An asparagine, hydrogen-bonded to the backbone of an antibody loop, marks this site on an SH3 domain of human peripheral-type benzodiazepine receptor-associated protein 1.

Target: LPVRIFVALFDYDPVSMSPNPDAGEEELPFREGQILKVFGDKDADGFYQGEGGGRTGYIPCNMVAEVAV

Starting antibody Fv: VH: QVQLQQSGPRLVRPSQTLSLTCAISGDSVSNTSVAWSWIRQSPSRGLEWLGRTYFRIVLVNDYAVSVKSRITVNPDTSRNQFTLQLNSVTPEDTALYYCARERRYSPSSPGYAFDYWGQGTLVTVSS VL: QSALTQPASVSGSPGQSITISCTGTSSDVRRFSGVNWYQQHPDKAPKVLLYEVSKRASGVSSRFSGSKSGNTASLTISGLQAEDQADYHCSSSSYSIPLVFGGGTKLTVL

In silico complex, binder last:
Amino acid sequence: LPVRIFVALFDYDPVSMSPNPDAGEEELPFREGQILKVFGDKDADGFYQGEGGGRTGYIPCNMVAEVAV
Amino acid sequence: QVQLQQSGPRLVRPSQTLSLTCAISGDSVSNTSVAWSWIRQSPSRGLEWLGRTYFRIVLVNDYAVSVKSRITVNPDTSRNQFTLQLNSVTPEDTALYYCARERRYSPSSPGYAFDYWGQGTLVTVSS
Amino acid sequence: QSALTQPASVSGSPGQSITISCTGTSSDVRRFSGVNWYQQHPDKAPKVLLYEVSKRASGVSSRFSGSKSGNTASLTISGLQAEDQADYHCSSSSYSIPLVFGGGTKLTVL
């Protein structure tokens, strides 16, 4: 599995911020500046799958940027 | 008050590069709380967001899928402006082009509002 | 490429209230969260009226109000005035999708 390194551009708390009903269970919370591991490409809804802080979840693409290698 | 002043040619031949400039006064292109976007408008497609550039942790560029292979948006901090380059234009790129500042009004909201707009540049692509 | 549906035109008489809708599809639940409204008079750039569904931009009259239910956002203009005749555009974005605009609505004041 290709691992891609991203950085969080903003704080993200899906429980309070996401319009999706399952966000607390499915989406990954993170803090501005946090390094995230992303697996593969974003899906049709604009989410990556990834890992941060020992948790996995969906990552909204507009809240993160890939770090150049 | 923030003002965006556009400049650039109004006629471009097919296959050439469309280049426009947006000069900023009353704010900085490096302001980390906003983004700087290009939007175009045509009768057939209405308003269409093309891309943006902004500084946050790193320099970020996002482009609409429809133009991603042909578009570049660059900030110029020394002149306090940002530019649009759209390569390999066709007559379908004929439109009224706007630059705009993108402001997120709440850190907890995904919405972006375009609170300041340039006056627009009508660019015609024809031979 | 508009993922947001607006009526092409609406009309009203001075003093009336009118409502303009902006609807995403059911598949757009993740996309339909931050809704903004723009007013555009002829030969002018758009001007933001509302952001975050219902918040008015600085200097915007309280005659302009906004709401959202499900995948439909609404702009309501009360006390319709001649200068309200313009095009109105909605936009939506989310944390995960690029910003999209609706097709626009031409408001005619009779």

The structures are computed, so read every effect on binding as a prediction rather than a measurement. Antibody residues are labelled HC (heavy chain) or LC (light chain) and numbered sequentially along each; unlabelled residues are the target's. Each step modifies the parent sequence, the best design so far.

Q: HC Val58 grazes Ala65, LC Phe32 has no steady contact, and LC Ser96 hydrogen-bonds to the Asp45 backbone while touching Gly46, Phe47 and Pro60. What do HC V58I, LC F32Y and LC S96V do?

A: They are predicted to destabilize the complex. HC Ile58 reaches Val7, LC Tyr32 grazes Pro19, and LC Val96 meets Asp45. The pose shifts, and LC Tyr95 loses Tyr12, Met17 and its Asn62 backbone bond, a likely cost.

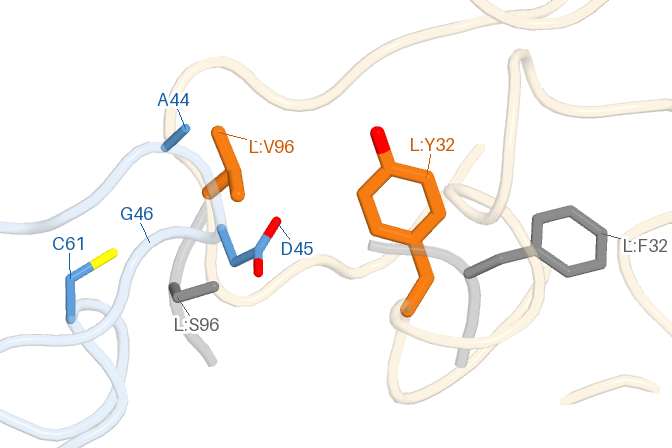
LC S96V and F32Y near Asp45 and Gly46, with old side chains gray, new ones orange and the target blue. In every panel, a dashed line is a polar contact in that particular model; the description keeps to bonds found in a majority of the models.

Q: HC Arg56 salt-bridges Glu32, hydrogen-bonds to the Leu9 backbone and lies against Leu9 and Phe10; LC Pro98 brushes Asn62. How do HC R56K, HC V58I and LC P98L fare?

A: Destabilization is predicted. HC Lys56 keeps the bridge and packing without the hydrogen bond, HC Ile58 meets Val7, and LC Leu98 loses contact. Removing proline may loosen the loop, since the pose shifts.

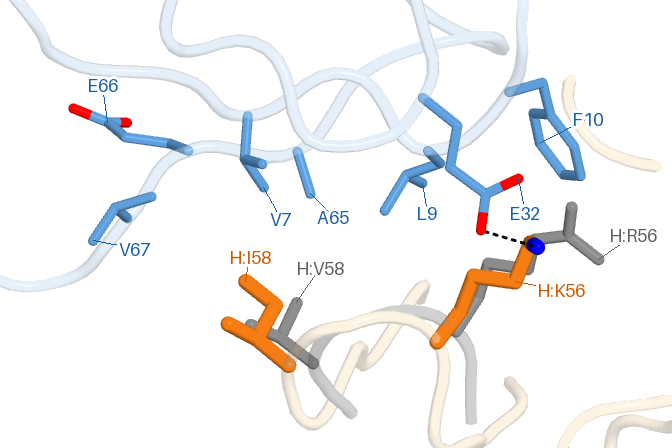
HC R56K and V58I near Val7, Leu9, Phe10 and Glu32.

Q: HC Ser108 grazes Met17, and LC Ser27 is off the interface. What about HC R56P, HC S108L and LC S27R?

A: The complex is predicted to be greatly destabilized, with no reliable pose. Proline cannot salt-bridge Glu32, which may contribute.

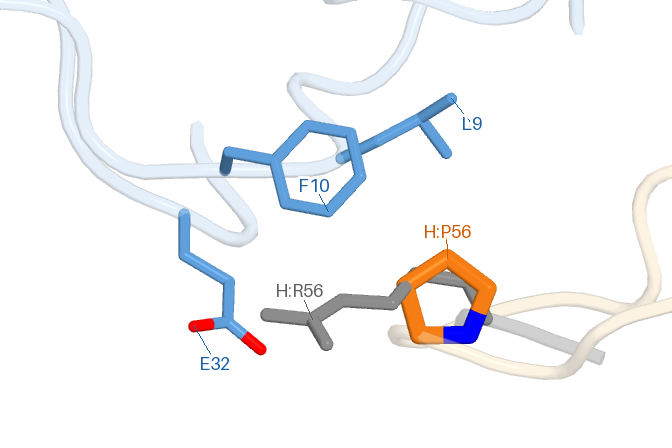
HC R56P beside Leu9, Phe10 and Glu32.

Q: LC Arg30 touches Asn20, Asp45 and Phe47. LC Ser94 and LC Ile97 make backbone hydrogen bonds to Asn62, the latter also touching Asp45. What follows LC R30I, S94Q and I97H?

A: The model predicts a less stable complex. LC Gln94 keeps its bond and adds Pro19, but LC Ile30 disengages and LC His97 merely skims Asp45. The losses probably outweigh the gains.

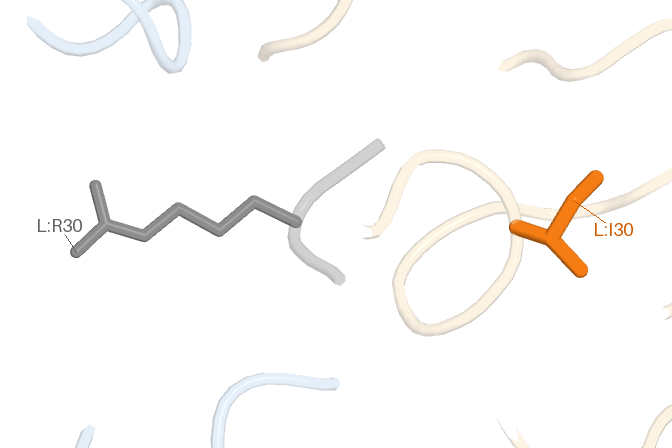
LC R30I, with no target residue close enough to draw.

Q: HC Arg104 rests on Phe10. What happens with HC R104A, LC R30K and LC I97H?

A: This step is predicted to destabilize the complex. All three positions lose contact and the pose shifts. Alanine is presumably too short to reach Phe10.

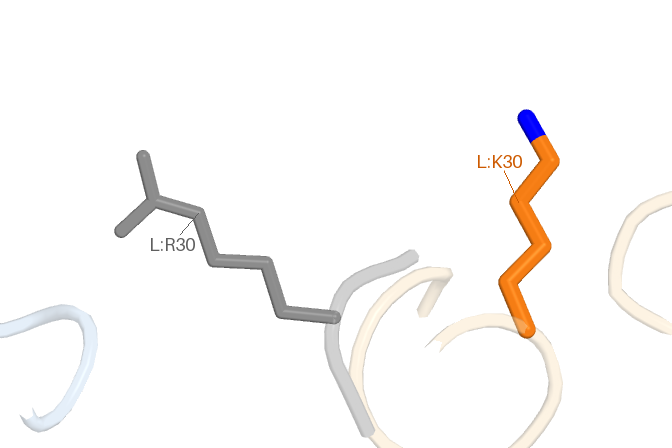
LC R30K, with no target residue in drawing range.

Q: What if HC R56M, LC S96H and LC P98T replace the residues facing Glu32, Phe47 and Asn62, respectively?

A: Severe destabilization is predicted, and no trustworthy pose emerges. Methionine lacks the charge to pair with Glu32, and histidine may crowd the Phe47 surface.

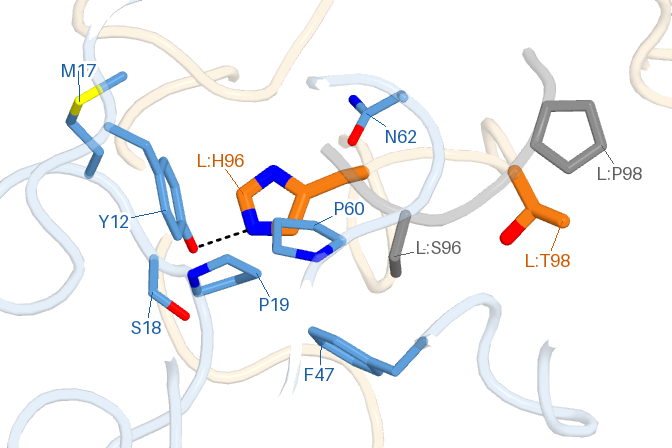
LC S96H and P98T near Phe47, Pro60 and Asn62.

Q: LC Ser33 touches Pro19. How does LC S33D fare alongside HC V58I and LC S96V?

A: The combination is predicted to stabilize the complex and becomes the parent sequence. LC Asp33 leaves Pro19, which LC Phe32 picks up. HC Ile58 reaches Val7, and LC Val96 covers Gly46, Phe47 and Pro60, so nonpolar packing may repay serine's lost hydrogen bond. Those two substitutions also appear in the first step, so their companions matter.

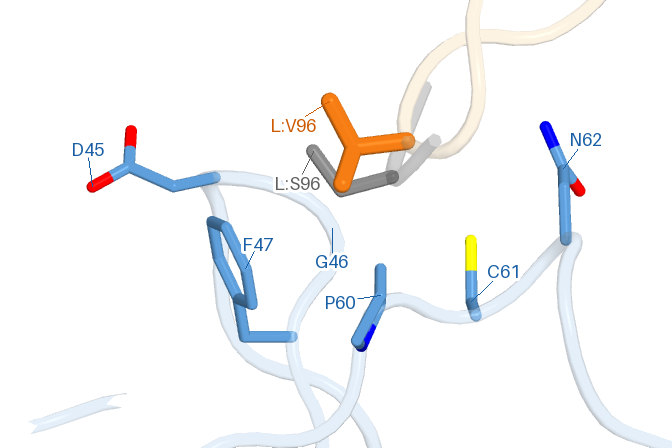
LC S96V against Gly46, Phe47 and Pro60.

Q: What comes of HC G111F, HC F114L and LC G34I, all at positions without steady contacts?

A: They probably destabilize the modelled complex. HC Phe111 only brushes Phe10, while LC Asp28 approaches Asp45, possibly bringing repulsion.

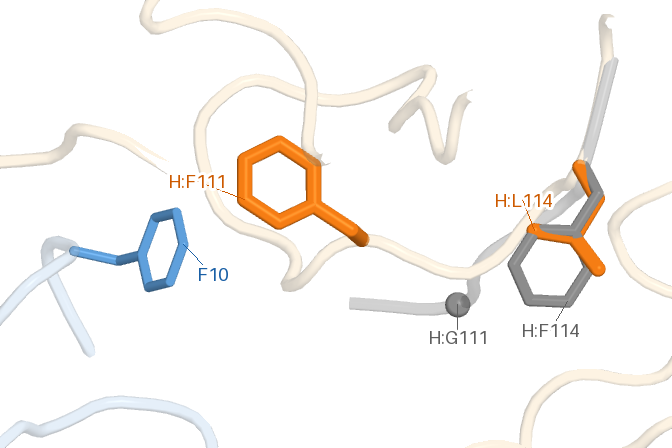
HC G111F and F114L, with Phe10.

Q: HC Tyr54 leans on Leu9; LC Gly34 and LC Ser93 lack partners. What do HC Y54F, LC G34I and LC S93Q change?

A: Predicted stability is essentially unchanged, and the parent sequence stays. HC Phe54 still meets Leu9, suggesting the hydroxyl is dispensable; the others remain unengaged.

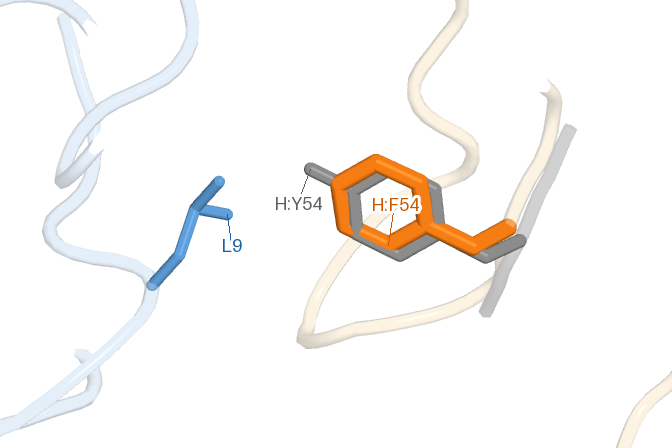
HC Y54F beside Leu9.

Q: HC Ile58 contacts Val7, HC Ser108 grazes Met17, and LC Ile97 bonds to Asn62. What about HC I58Y, HC S108W and LC I97L?

A: They are predicted to destabilize the complex sharply, leaving its pose uncertain. The aromatic rings may be too bulky here.

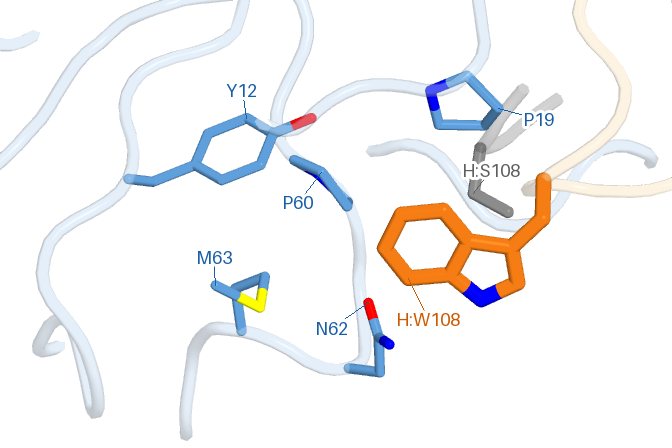
HC S108W near Tyr12, Pro60 and Asn62.

Q: Consider HC T32S, P107D and F114L with LC F32Y. Only LC Phe32 currently touches the target, at Pro19. What results?

A: A more stable complex is predicted, and all four enter the parent sequence. LC Tyr32 keeps Pro19, and HC Ile57 regains Leu9. The contacts do little to explain the gain.

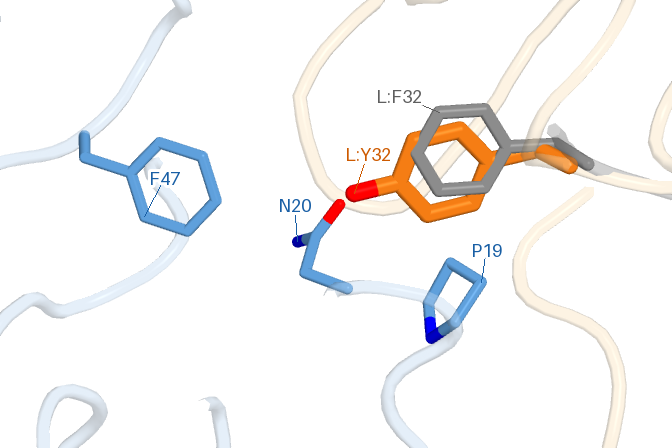
LC F32Y near Pro19, Asn20 and Phe47.

Q: How do HC G111F, HC A113Y and LC V53T, all at noncontacting positions, affect the complex?

A: They are predicted to stabilize it slightly and are kept. None gains a steady contact, so the cause is unclear.

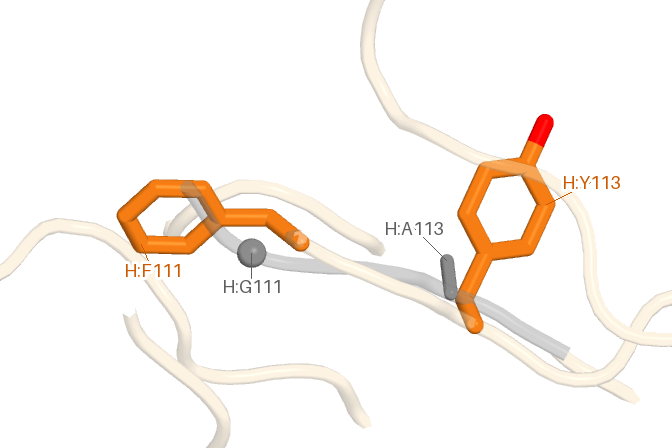
HC G111F and A113Y, with no target residue near enough to show.

Q: HC Arg56 still holds Leu9, Phe10 and Glu32, while HC Asn31 and HC Val34 lack partners. What follows HC N31S, V34N and R56K?

A: Stabilization is predicted, giving a new parent sequence. HC Lys56 preserves arginine's interactions, this time including the hydrogen bond, and the other two stay unengaged. Either positive side chain seems suitable, but the contacts do not reveal which substitution helps.

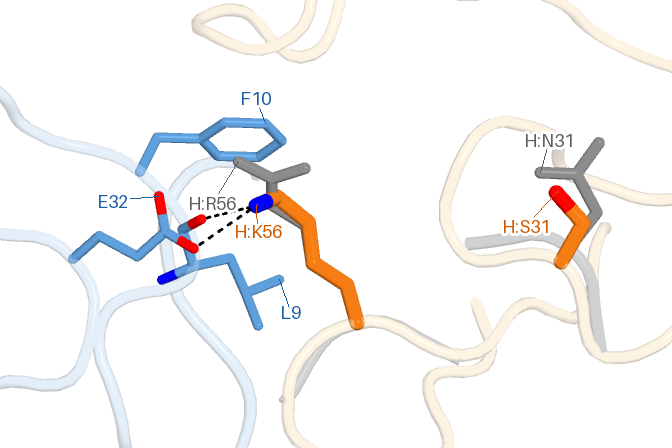
HC R56K and N31S, with Leu9, Phe10 and Glu32.

Q: HC Lys56 bridges to Glu32, HC Ser109 skims Phe10, and LC Arg31 touches Pro19. What do HC K56L, HC S109W and LC R31V do?

A: They are predicted to destabilize the complex. HC Leu56 retains only Phe10, HC Trp109 grazes Phe10 and Met17, and LC Val31 disengages. Losing the salt bridge and the Leu9 hydrogen bond is a plausible cause.

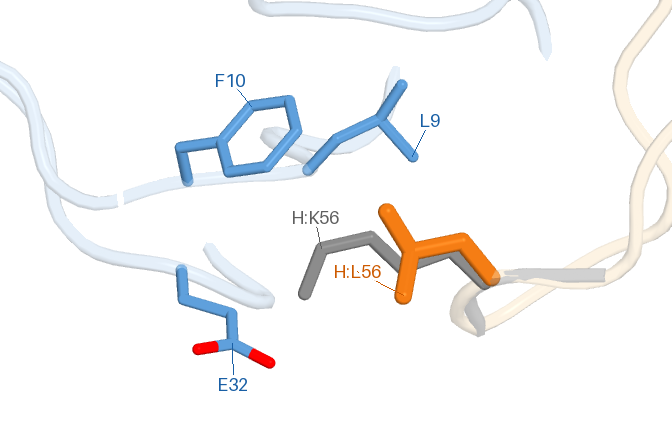
HC K56L beside Leu9, Phe10 and Glu32.

Q: HC Pro110 nestles against Phe10, Asn62 and Met63. HC Asp107 brushes Phe10, and HC Ser108 skims Phe10, Asp11 and Met17. What happens with HC D107M, S108F and P110Y?

A: Strong destabilization is predicted. HC Met107 loses contact, HC Phe108 only grazes Met17, and HC Tyr110 gives up Met63. HC Arg104 also leaves Phe10, suggesting the added bulk disturbs the loop's fit.

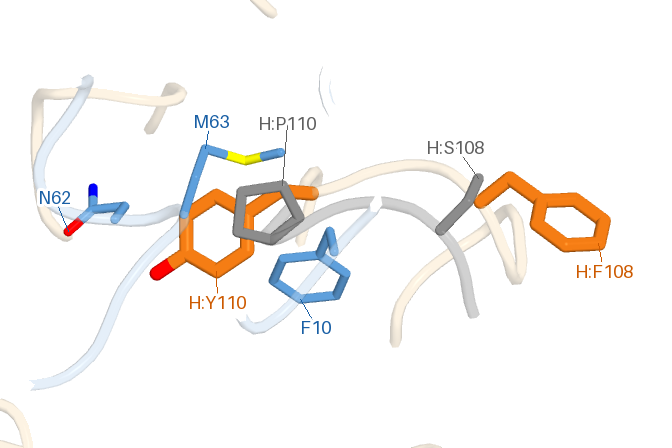
HC P110Y and S108F near Phe10, Asn62 and Met63.

Q: HC Arg104 meets Phe10, LC Arg31 meets Pro19, LC Tyr32 now lacks a partner, and LC Pro98 brushes Asn62. How does HC R104Q fare with LC R31G, Y32R and P98N?

A: The complex is predicted to lose stability. HC Gln104 only skims Phe10, LC Gly31 and LC Arg32 make no steady contact, and LC Asn98 still brushes Asn62. Reduced packing against Phe10 and Pro19 may be responsible.

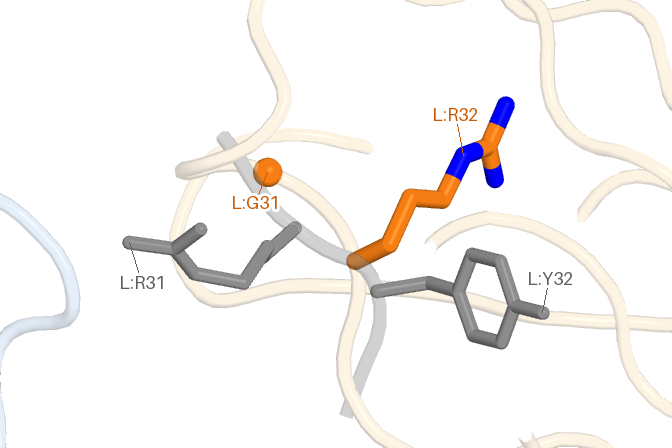
LC R31G and Y32R, with no target residue close enough to draw.

The best design is the parent sequence left by the HC N31S, V34N and R56K step. It also carries HC T32S, V58I, P107D, G111F, A113Y and F114L, and LC F32Y, S33D, V53T and S96V. Its complex is confidently modelled and predicted to be far more stable than the starting one.

Final sequence: VH: QVQLQQSGPRLVRPSQTLSLTCAISGDSVSSSSNAWSWIRQSPSRGLEWLGRTYFKIILVNDYAVSVKSRITVNPDTSRNQFTLQLNSVTPEDTALYYCARERRYSDSSPFYYLDYWGQGTLVTVSS VL: QSALTQPASVSGSPGQSITISCTGTSSDVRRYDGVNWYQQHPDKAPKVLLYETSKRASGVSSRFSGSKSGNTASLTISGLQAEDQADYHCSSSSYVIPLVFGGGTKLTVL

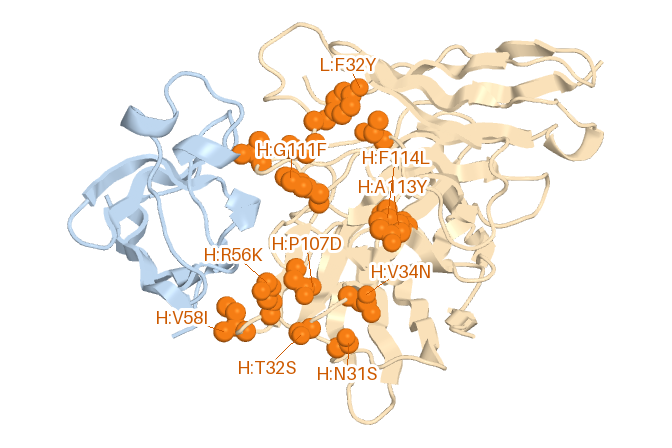
The final complex, target pale blue and binder pale orange, with substituted side chains as orange spheres.

The predictions favor a positive side chain at HC 56, pairing with Glu32 while lying across Leu9 and Phe10. Nearby, they favor aliphatic residues at HC 57, 58 and 60 over nonpolar Val7, Leu9 and Ala65. HC Arg104 and compact HC Pro110 cover Phe10, with the proline also reaching Asn62 and Met63.

Asn62 takes backbone hydrogen bonds from LC 94, 95 and 97. Aromatic LC Tyr95 spans Tyr12, Met17, Pro19, Pro60 and Met63, a small residue such as LC Val96 fits Gly46, Phe47 and Pro60, and LC Arg31 rests on Pro19.

Because substitutions come in groups, individual blame is uncertain. Still, the predictions argue against neutralizing HC 56, shortening HC Arg104, replacing LC Arg30, LC Ile97 or LC Pro98, and putting large rings at HC 58, 108 or 110.